Side-chain preferences of an antibody Fv against a DUF3024 protein

The target was a DUF3024 domain-containing protein from a Caldilineaceae bacterium. Its site comprised several strands and adjoining loops rich in lysine and arginine.

Target sequence: MQNIDIPLPTTLDNKTIETFIDAAIAQCGLGVTLRDTLKKYPGSIHWHLKLGRKPGILEVTLWPEQHRAWFSVQSGRRAPWIADDISRLDELIRLRLWVD

Starting Fv: VH: QVQLRESGPGLVKPSQTLSLTCTVSGDSVTSEDALWNWIRQRPGRGLEWIGYILYDGDTEYNPSLRSRIAISLETAKNQLSLRLSSVSAADTAIYYCARMTIEDGEFDYSQYIAFWGQGTLVTVSS VL: DIQMTQSPSSLSASVGDRVTITCRASHNVFGYLNWYQQKPGKAPKLLIYAASNLHSGVPSRFSGSGSRTDFTLTISSLQPEDFAAYYCQQTEYEDHTFGQGTRLEIK

Co-folded model of the target and the binder:
């Protein structure tokens, strides 16, 4: 239920941000089981991420129209691996989005 | 092998609290691959999801009933319970407990209920 | 809140008929949709999970299809034991909502 914001820079266009988030996800070793748009967030990109055959789904949402992105986890989709992988994926995303 | 059995009073007076217990055998209520559900069916009506509880006690409730629901685990007895406060005739129903399985594949994920209790009728009447 | 709407609410059919029942979600549920069968006086029984996967022990005449908001349960050749109520359920959102049900009766 709780969302964890992913800070987005104002210096990158929306396509570049999307590309960098896709690349960070590919690098983190989680499987993408869904990539689609949420009706509630027009123009959004929504990912479901899994760790192999373990229970749990980590969600990522990018909403370019409002310059927002966040992690989320539903209560019924929690698992022990998610907290560590949020931290790891957040770092990978930060490194790409906030290049010196 | 998984079996669930509801128990509790069949008759409850209006404004009181409905209390039910579900006893589980063949699995542990602390299983991380399950969600433990309460579902009801009012007379002549369809299935209505009440809520679920996870192994660590975290819960999710039907928004229309949320203020009146409390679901809890008693792990020492391998049980879950439902309390529904301030009942009225509209709460007369067959109440089911159910085990929702979390089935994980490498590239898929599903949640479904394969194991249901037999159901218990609770009547709310003066 | 997500709403799940089944169509039709009831139908009559003969043994051997092909029957289709639809379920429409008010929000995108992707493929997180289950189908259940319930006979009078009995607990529901799982038929289909994740839109199209047949649960173990369920006859192959049952099939499910669809994605996102529109889903269909099909019975290819109706048998006497298939006269029952049918419910869809979504599990994309945390309020695991059921459809209102479809009653299938013998003609």
């Amino acid at each position: 239920m709780q969302n964890i914001d992913i800070p987005l820079p104002t210096t990158l266009d929306n396509k570049t941000i999307e590309t960098f988030i896709d690349a960070a996800i590919a690098q983190c070793g989680l499987g993408v089981t869904l990539r689609d748009t949420l009706k509630k967030y027009p123009g959004s990109i929504h990912w479901h991420l899994k760790l192999g055959r373990k229970p749990g789904i980590l969600e990522v949402t990018l909403w370019p129209e409002q310059h927002r992105a966040w992690f989320s986890v539903q209560s019924g989709r929690r698992a022990p691996w998610i907290a560590d992988d949020i931290s790891r994926l957040d770092e990978l995303i930060r490194l790409r989005l906030w290049v010196d | 092998q998984v079996q669930l059995r509801e128990s509790g009073p069949g008759l409850v007076k209006p404004s009181q609290t409905l209390s039910l217990t579900c006893t589980v055998s063949g699995d542990s209520v602390t299983s991380e691959d399950a969600l433990w559900n309460w579902i009801r069916q009012r007379p002549g009506r369809g299935l209505e999801w009440i809520g679920y509880i996870l192994y660590d006690g975290d819960t999710e409730y039907n928004p229309s009933l949320r203020s009146r629901i409390a679901i809890s685990l008693e792990t020492a007895k391998n049980q879950l319970s439902l309390r529904l406060s301030s009942v009225s005739a509209a709460d007369t129903a067959i109440y089911y407990c159910a085990r929702m399985t979390i089935e994980d594949g490498e590239f898929d994920y599903s949640q479904y209920i394969a194991f249901w209790g037999q159901g218990t009728l609770v009547t709310v009447s003066s | 809140d997500i709403q799940m709407t089944q169509s039709p609410s009831s139908l009559s059919a003969s043994v051997g008929d092909r029957v289709t029942i639809t379920c429409r979600a008010s929000h995108n549920v992707f493929g997180y949709l289950n189908w259940y069968q319930q006979k009078p006086g009995k607990a529901p029984k799982l038929l289909i999970y994740a839109a199209s996967n047949l649960h173990s022990g369920v006859p192959s005449r049952f099939s499910g299809s669809g994605s996102r908001t529109d889903f269909t349960l099909t019975i290819s050749s109706l048998q006497p034991e298939d006269f029952a109520a049918y419910y869809c359920q979504q599990t994309e959102y945390e309020d695991h909502t059921f459809g209102q049900g479809t009653r299938l009766e013998i003609k």

All structures were modelled, and every binding outcome was predicted from those models rather than measured. Binder residues are marked HC (heavy chain) or LC (light chain), and unmarked residues belong to the target. Numbering is sequential along each chain.

Initially, CDR-H2 and CDR-L3 faced the Q74–R78 loop, CDR-H3 reached K50–I57, and CDR-L1 lay over L34–K39, H46 and H48. Each trial altered the best design so far, the incumbent, and its swaps were carried forward only if they improved on it.

1. In the LC Y32F, LC N53R and LC T91S variant, the predicted interaction was greatly strengthened. Losing its hydroxyl cost the CDR-L1 ring a hydrogen bond to H48 but left their packing intact, suggesting that the bond was dispensable. LC S91 kept a backbone hydrogen bond to R77, and LC position 53 made no steady contact before or after. No swap could be credited alone, and all three entered the incumbent.

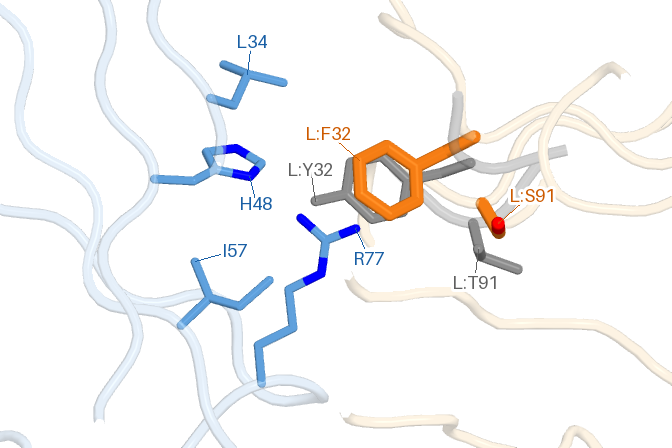
LC Y32F and LC T91S near L34, H48, I57 and R77, with old side chains gray, new ones orange and target residues blue. Dashes in these pictures mark polar contacts in a single prediction; only those that persist from model to model count as bonds in the text.

2. A first look at HC D58Q with LC H27D: the pair seemed to help predicted binding greatly. In CDR-L1, histidine had only grazed K39 and K40, whereas aspartate hydrogen-bonded to their backbone, plausibly suiting this basic loop. In CDR-H2, HC Q58 traded a salt bridge with R78 for packing. This design became the incumbent.

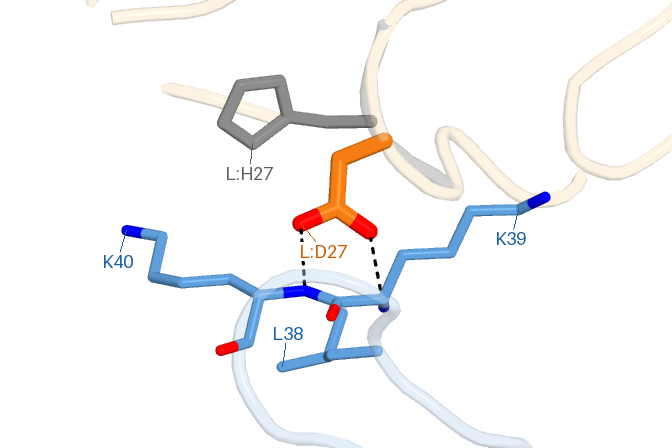
LC H27D beside L38, K39 and K40.

3. Once HC L35I, LC D27E and LC E94D were introduced, the modelled interaction persisted essentially unaltered. LC E27 retained the backbone bonds to K39 and K40, so either acid apparently fitted. The shorter LC D94 lost M1 but held Q74 and S75, while HC I35 remained peripheral.

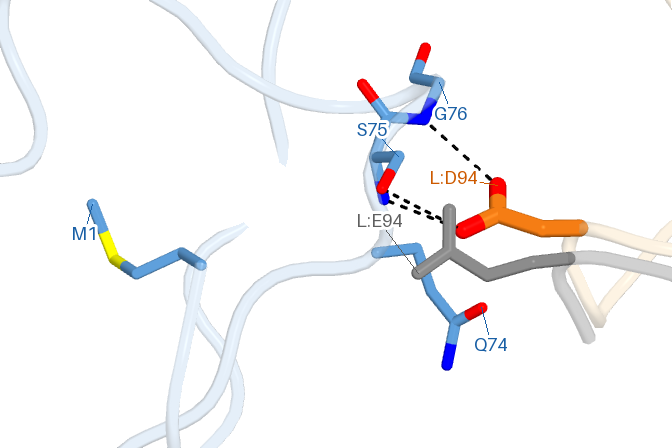
LC E94D with M1, Q74, S75 and G76.

4. In the HC F107Y and LC S91Y variant, predicted binding was preserved. Either ring at HC position 107 merely brushed T33. LC position 91 bonded to R77 through its main chain, which may explain its tolerance of a much larger side chain.

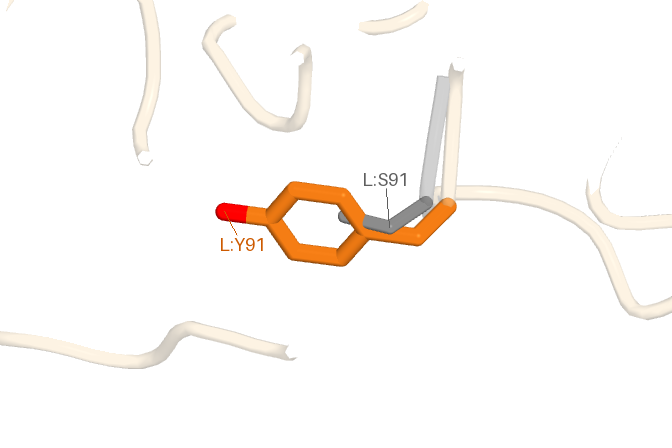
LC S91Y, with no target residue close enough to draw.

5. On assessment, HC E60D with LC N28Q seemed to hurt predicted binding severely. HC D60 still hydrogen-bonded to S75, and LC Q28 to D36 and T37. Packing was lost between LC F30 and H48 and between LC E94 and S75, but the contacts did not readily explain so large a decline.

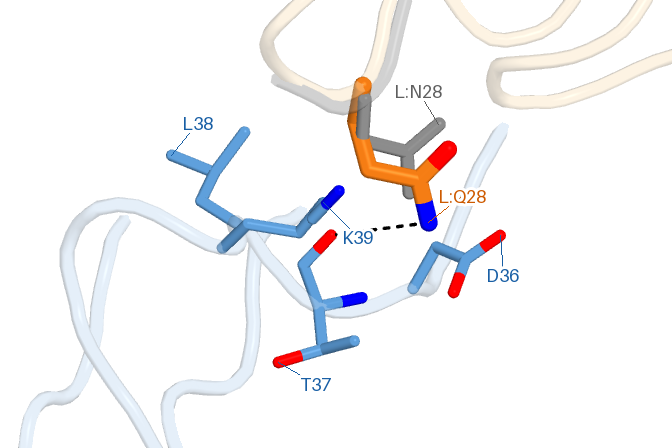
LC N28Q beside D36, T37, L38 and K39.

6. Once HC L35I, HC D108E and LC N28S were introduced, the computed interaction weakened. Serine, probably too short, lost the hydrogen bonds that asparagine had made to D36 and the T37 backbone. Both HC positions stayed marginal, making the CDR-L1 swap the likeliest cause.

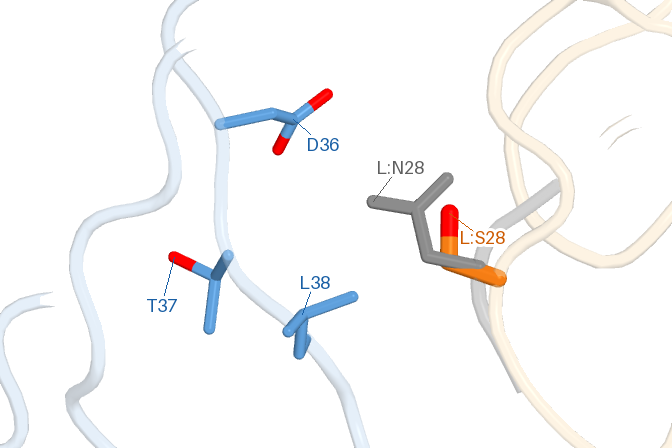
LC N28S near D36, T37 and L38.

7. In the HC D56L, HC Y109N and LC Y93L variant, the modelled interaction was maintained. HC L56 gave up a salt bridge with R78, and HC N109 kept I57 but lost G76 and R77. LC position 93 remained peripheral. A new hydrogen bond from HC Q111 to the G76 backbone may have compensated.

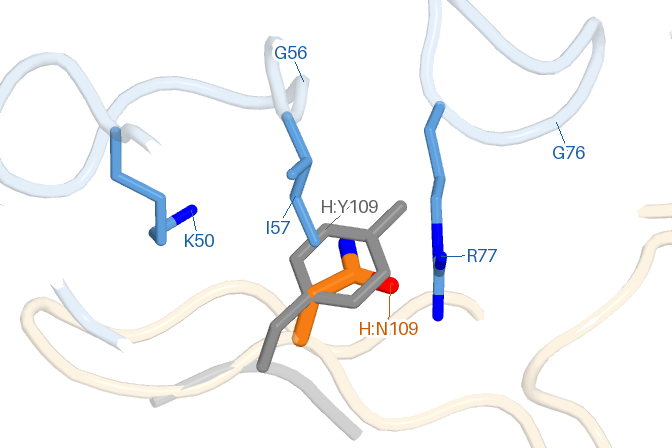
HC Y109N among K50, I57, G76 and R77.

8. HC E60L with LC E94N appeared to reduce predicted binding. Leucine could not reproduce the glutamate's hydrogen bond to S75, and LC N94 lost M1 and its bond to the S75 side chain, although it gained one to Q74. Both swaps removed carboxylates around S75, whose hydroxyl may favor such acceptors.

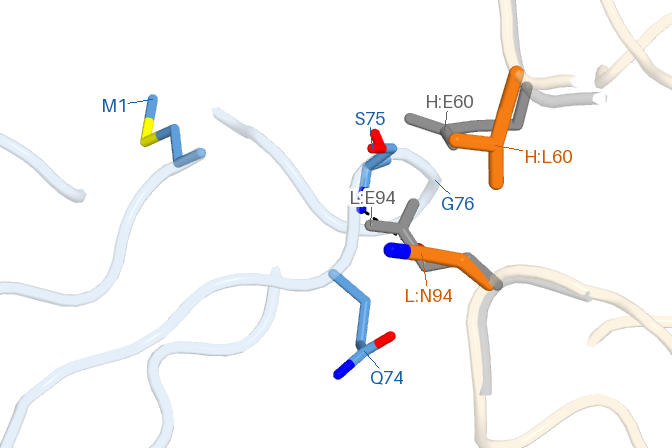
LC E94N and HC E60L around M1, Q74 and S75.

9. Once HC L54F, HC Q58E and LC D27H were introduced, the predicted interaction weakened. HC F54 settled against G76 and HC E58 still rested on R78, but LC H27 lost the backbone bonds to K39 and K40. This was consistent with the aspartate having contributed in trial 2.

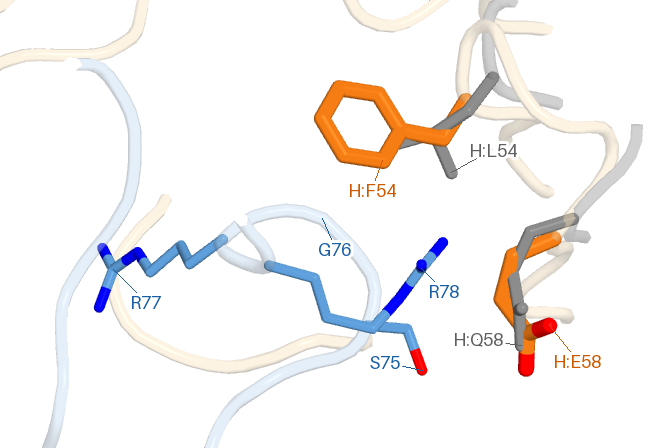
HC L54F and HC Q58E along S75, G76, R77 and R78.

10. In the HC Q58S, HC E60L and HC Y109W variant, computed binding was weakened. Serine replaced packing against R78 with a hydrogen bond. Tryptophan still lay against I57 and R77 but lacked the tyrosine's bond to G76, and leucine again forfeited the S75 bond, a loss shared with trial 8.

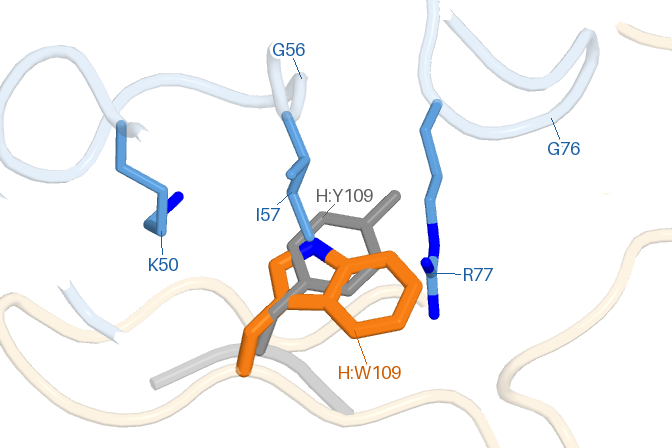
HC Y109W near I57, G76 and R77.

11. A first look at HC Y109K with HC Q111Y: these CDR-H3 swaps seemed to hurt modelled binding. Lysine abandoned I57, G76 and R77 and sat near K50, which lost its salt bridge with HC D104. Charge repulsion may have outweighed the contacts that HC Y111 gained with G76 and R77.

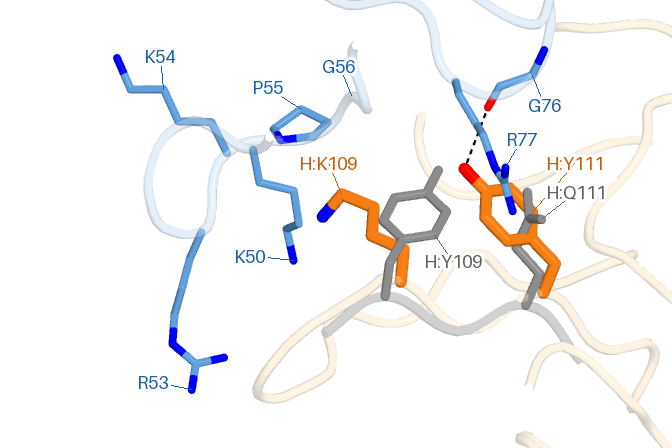
HC Y109K and HC Q111Y with K50, P55, G76 and R77.

12. Once HC Q58E, LC D27H and LC F32Y were introduced, the predicted interaction weakened sharply. HC E58 gained a salt bridge with R78 and LC Y32 a hydrogen bond to H48, yet LC H27 released K39 and K40, and LC E92 lost its own H48 bond. The steeper fall than in trial 9 hinted that phenylalanine suited LC position 32 better, although that trial also contained HC L54F.

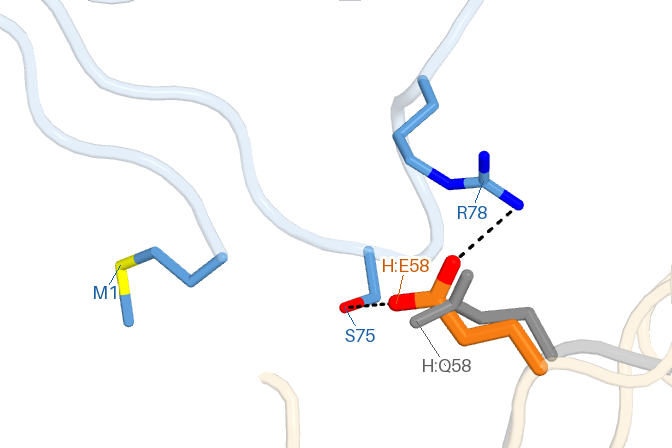
HC Q58E near M1, S75 and R78.

13. In the HC D104W and LC N28R variant, the computed interaction was preserved. Tryptophan exchanged the K50 salt bridge for broader packing that reached G56, I57 and R77. Arginine replaced the asparagine's hydrogen bonds with a salt bridge to D36 and packing against T37. Gains and losses apparently balanced.

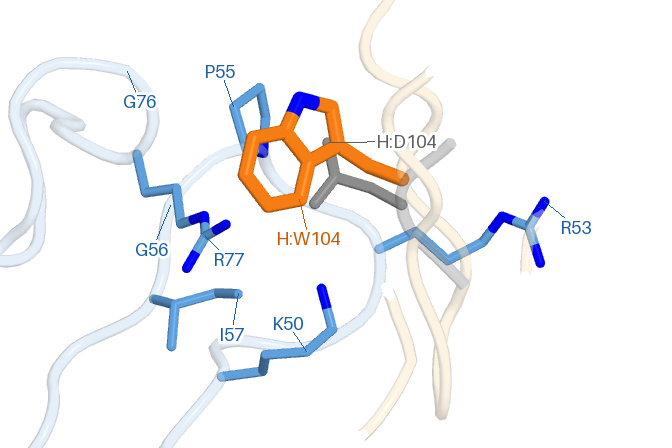
HC D104W among K50, P55, G56, I57 and R77.

14. On assessment, HC Y109F, LC D27H and LC E94D seemed to impair predicted binding. HC F109 lost the G76 bond, LC D94 lost M1, and LC H27 again lacked the bonds to K39 and K40, while neighboring LC N28 lost its D36 bond. Since LC E94D had been tolerated in trial 3, the recurring histidine was the stronger suspect.

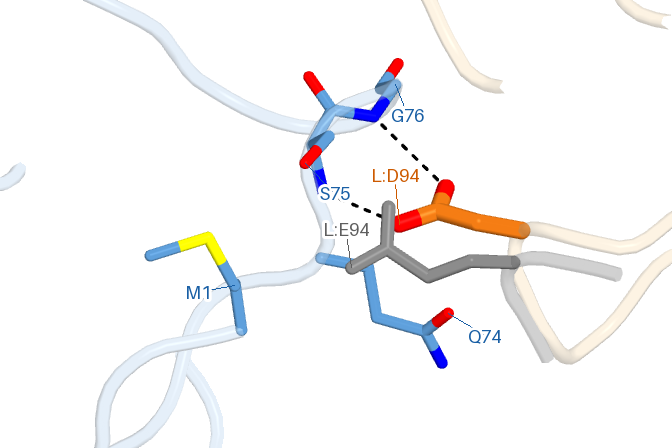
LC E94D beside M1, Q74, S75 and G76.

15. Once HC L54W and LC E92T were introduced, the modelled interaction weakened. Threonine kept the CDR-L3 main-chain bonds but lost the R77 salt bridge and the H48 hydrogen bond. These may have mattered more than relief of the like-charge approach to E59 or the tryptophan's new packing against S75, G76 and R78.

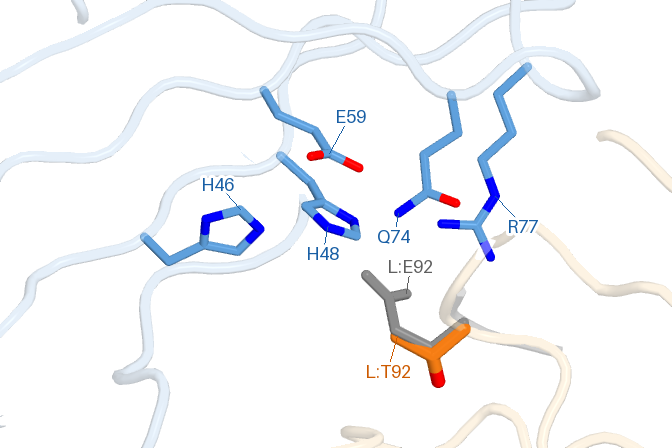
LC E92T with H48, E59, Q74 and R77.

16. In the HC Y109P and LC F30I variant, predicted binding was greatly weakened. The phenyl ring had spanned L34, D36, L38, H46 and H48, whereas isoleucine reached only L34. Proline retained only I57 and may also have distorted CDR-H3, where HC D104 lost its salt bridge. Either swap could have contributed.

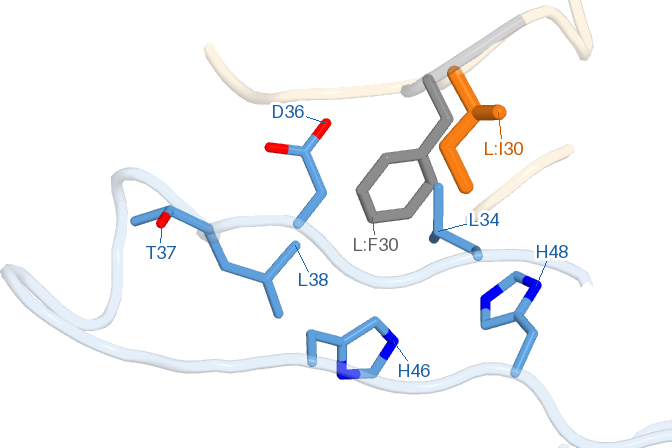
LC F30I against L34, D36, L38, H46 and H48.

17. HC D104E, HC G105D and HC Y109F together seemed neutral for predicted binding. HC E104 kept the K50 salt bridge and HC D105 added one with R53, while HC F109 held I57 and R77 without bonding to G76. The tyrosine hydroxyl was apparently dispensable in this setting.

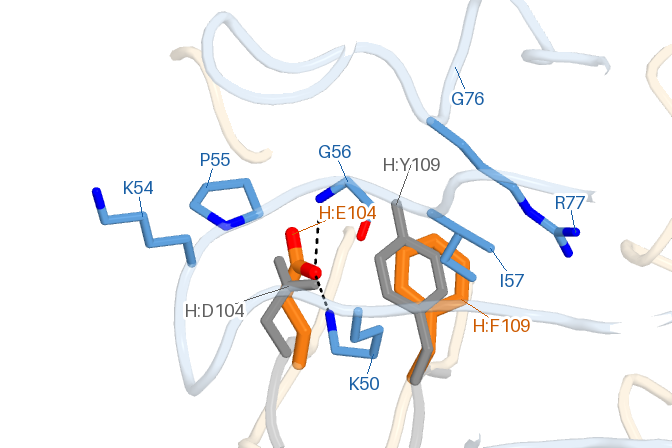
HC D104E and HC Y109F near K50, P55, I57, G76 and R77.

18. Once HC Y52I and HC E60D were introduced in CDR-H2, the computed interaction remained about the same. Isoleucine lost the tyrosine's bond to the G76 backbone, while aspartate kept the bond to S75. Tolerance of HC E60D here pointed toward LC N28Q, or the pairing, as the liability in trial 5.

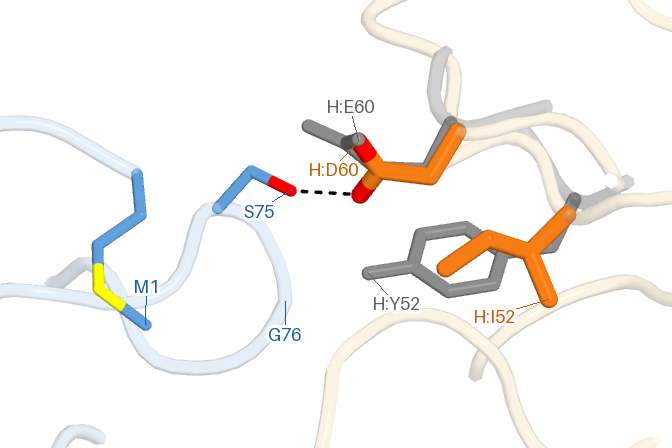
HC E60D and HC Y52I near M1, S75 and G76.

The best design overall was the incumbent from trial 2, carrying HC D58Q, LC H27D, LC Y32F, LC N53R and LC T91S. It was predicted to bind far better than the start, with a confidently modelled interface.

Final Fv: VH: QVQLRESGPGLVKPSQTLSLTCTVSGDSVTSEDALWNWIRQRPGRGLEWIGYILYDGQTEYNPSLRSRIAISLETAKNQLSLRLSSVSAADTAIYYCARMTIEDGEFDYSQYIAFWGQGTLVTVSS VL: DIQMTQSPSSLSASVGDRVTITCRASDNVFGFLNWYQQKPGKAPKLLIYAASRLHSGVPSRFSGSGSRTDFTLTISSLQPEDFAAYYCQQSEYEDHTFGQGTRLEIK

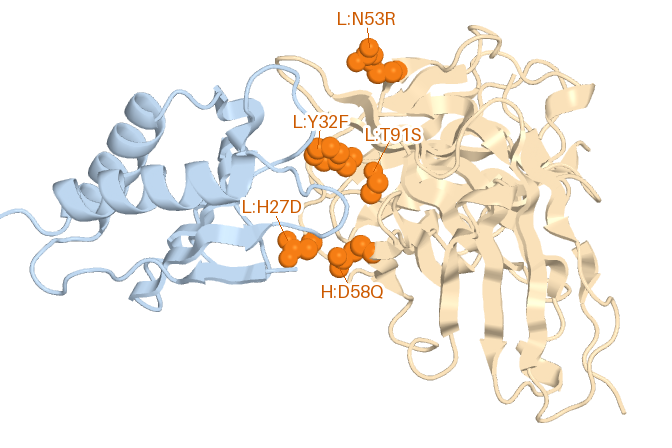
The final complex, with the target pale blue, the binder pale orange and side chains that differ from the start as orange spheres.

Because swaps were always combined, the preferences of single positions remained inferences. The predictions favored an interface carried largely by the light chain: an acid at LC position 27 for the K39–K40 backbone, LC N28 (or possibly arginine) facing D36, a broad aromatic ring at LC F30, LC F32 against H48, and the LC E92 carboxylate between H48 and R77. Around S75, they favored acids of either length at HC position 60 and LC position 94. CDR-H3 was more permissive, as were HC Y52 and HC D56.

The predictions argued against histidine at LC position 27, serine or glutamine at LC position 28, isoleucine at LC position 30, leucine at HC position 60, and lysine or proline at HC position 109. Extra salt bridges or bulkier rings did not reliably improve modelled binding, and preserving the CDR-L1 fit appeared more important.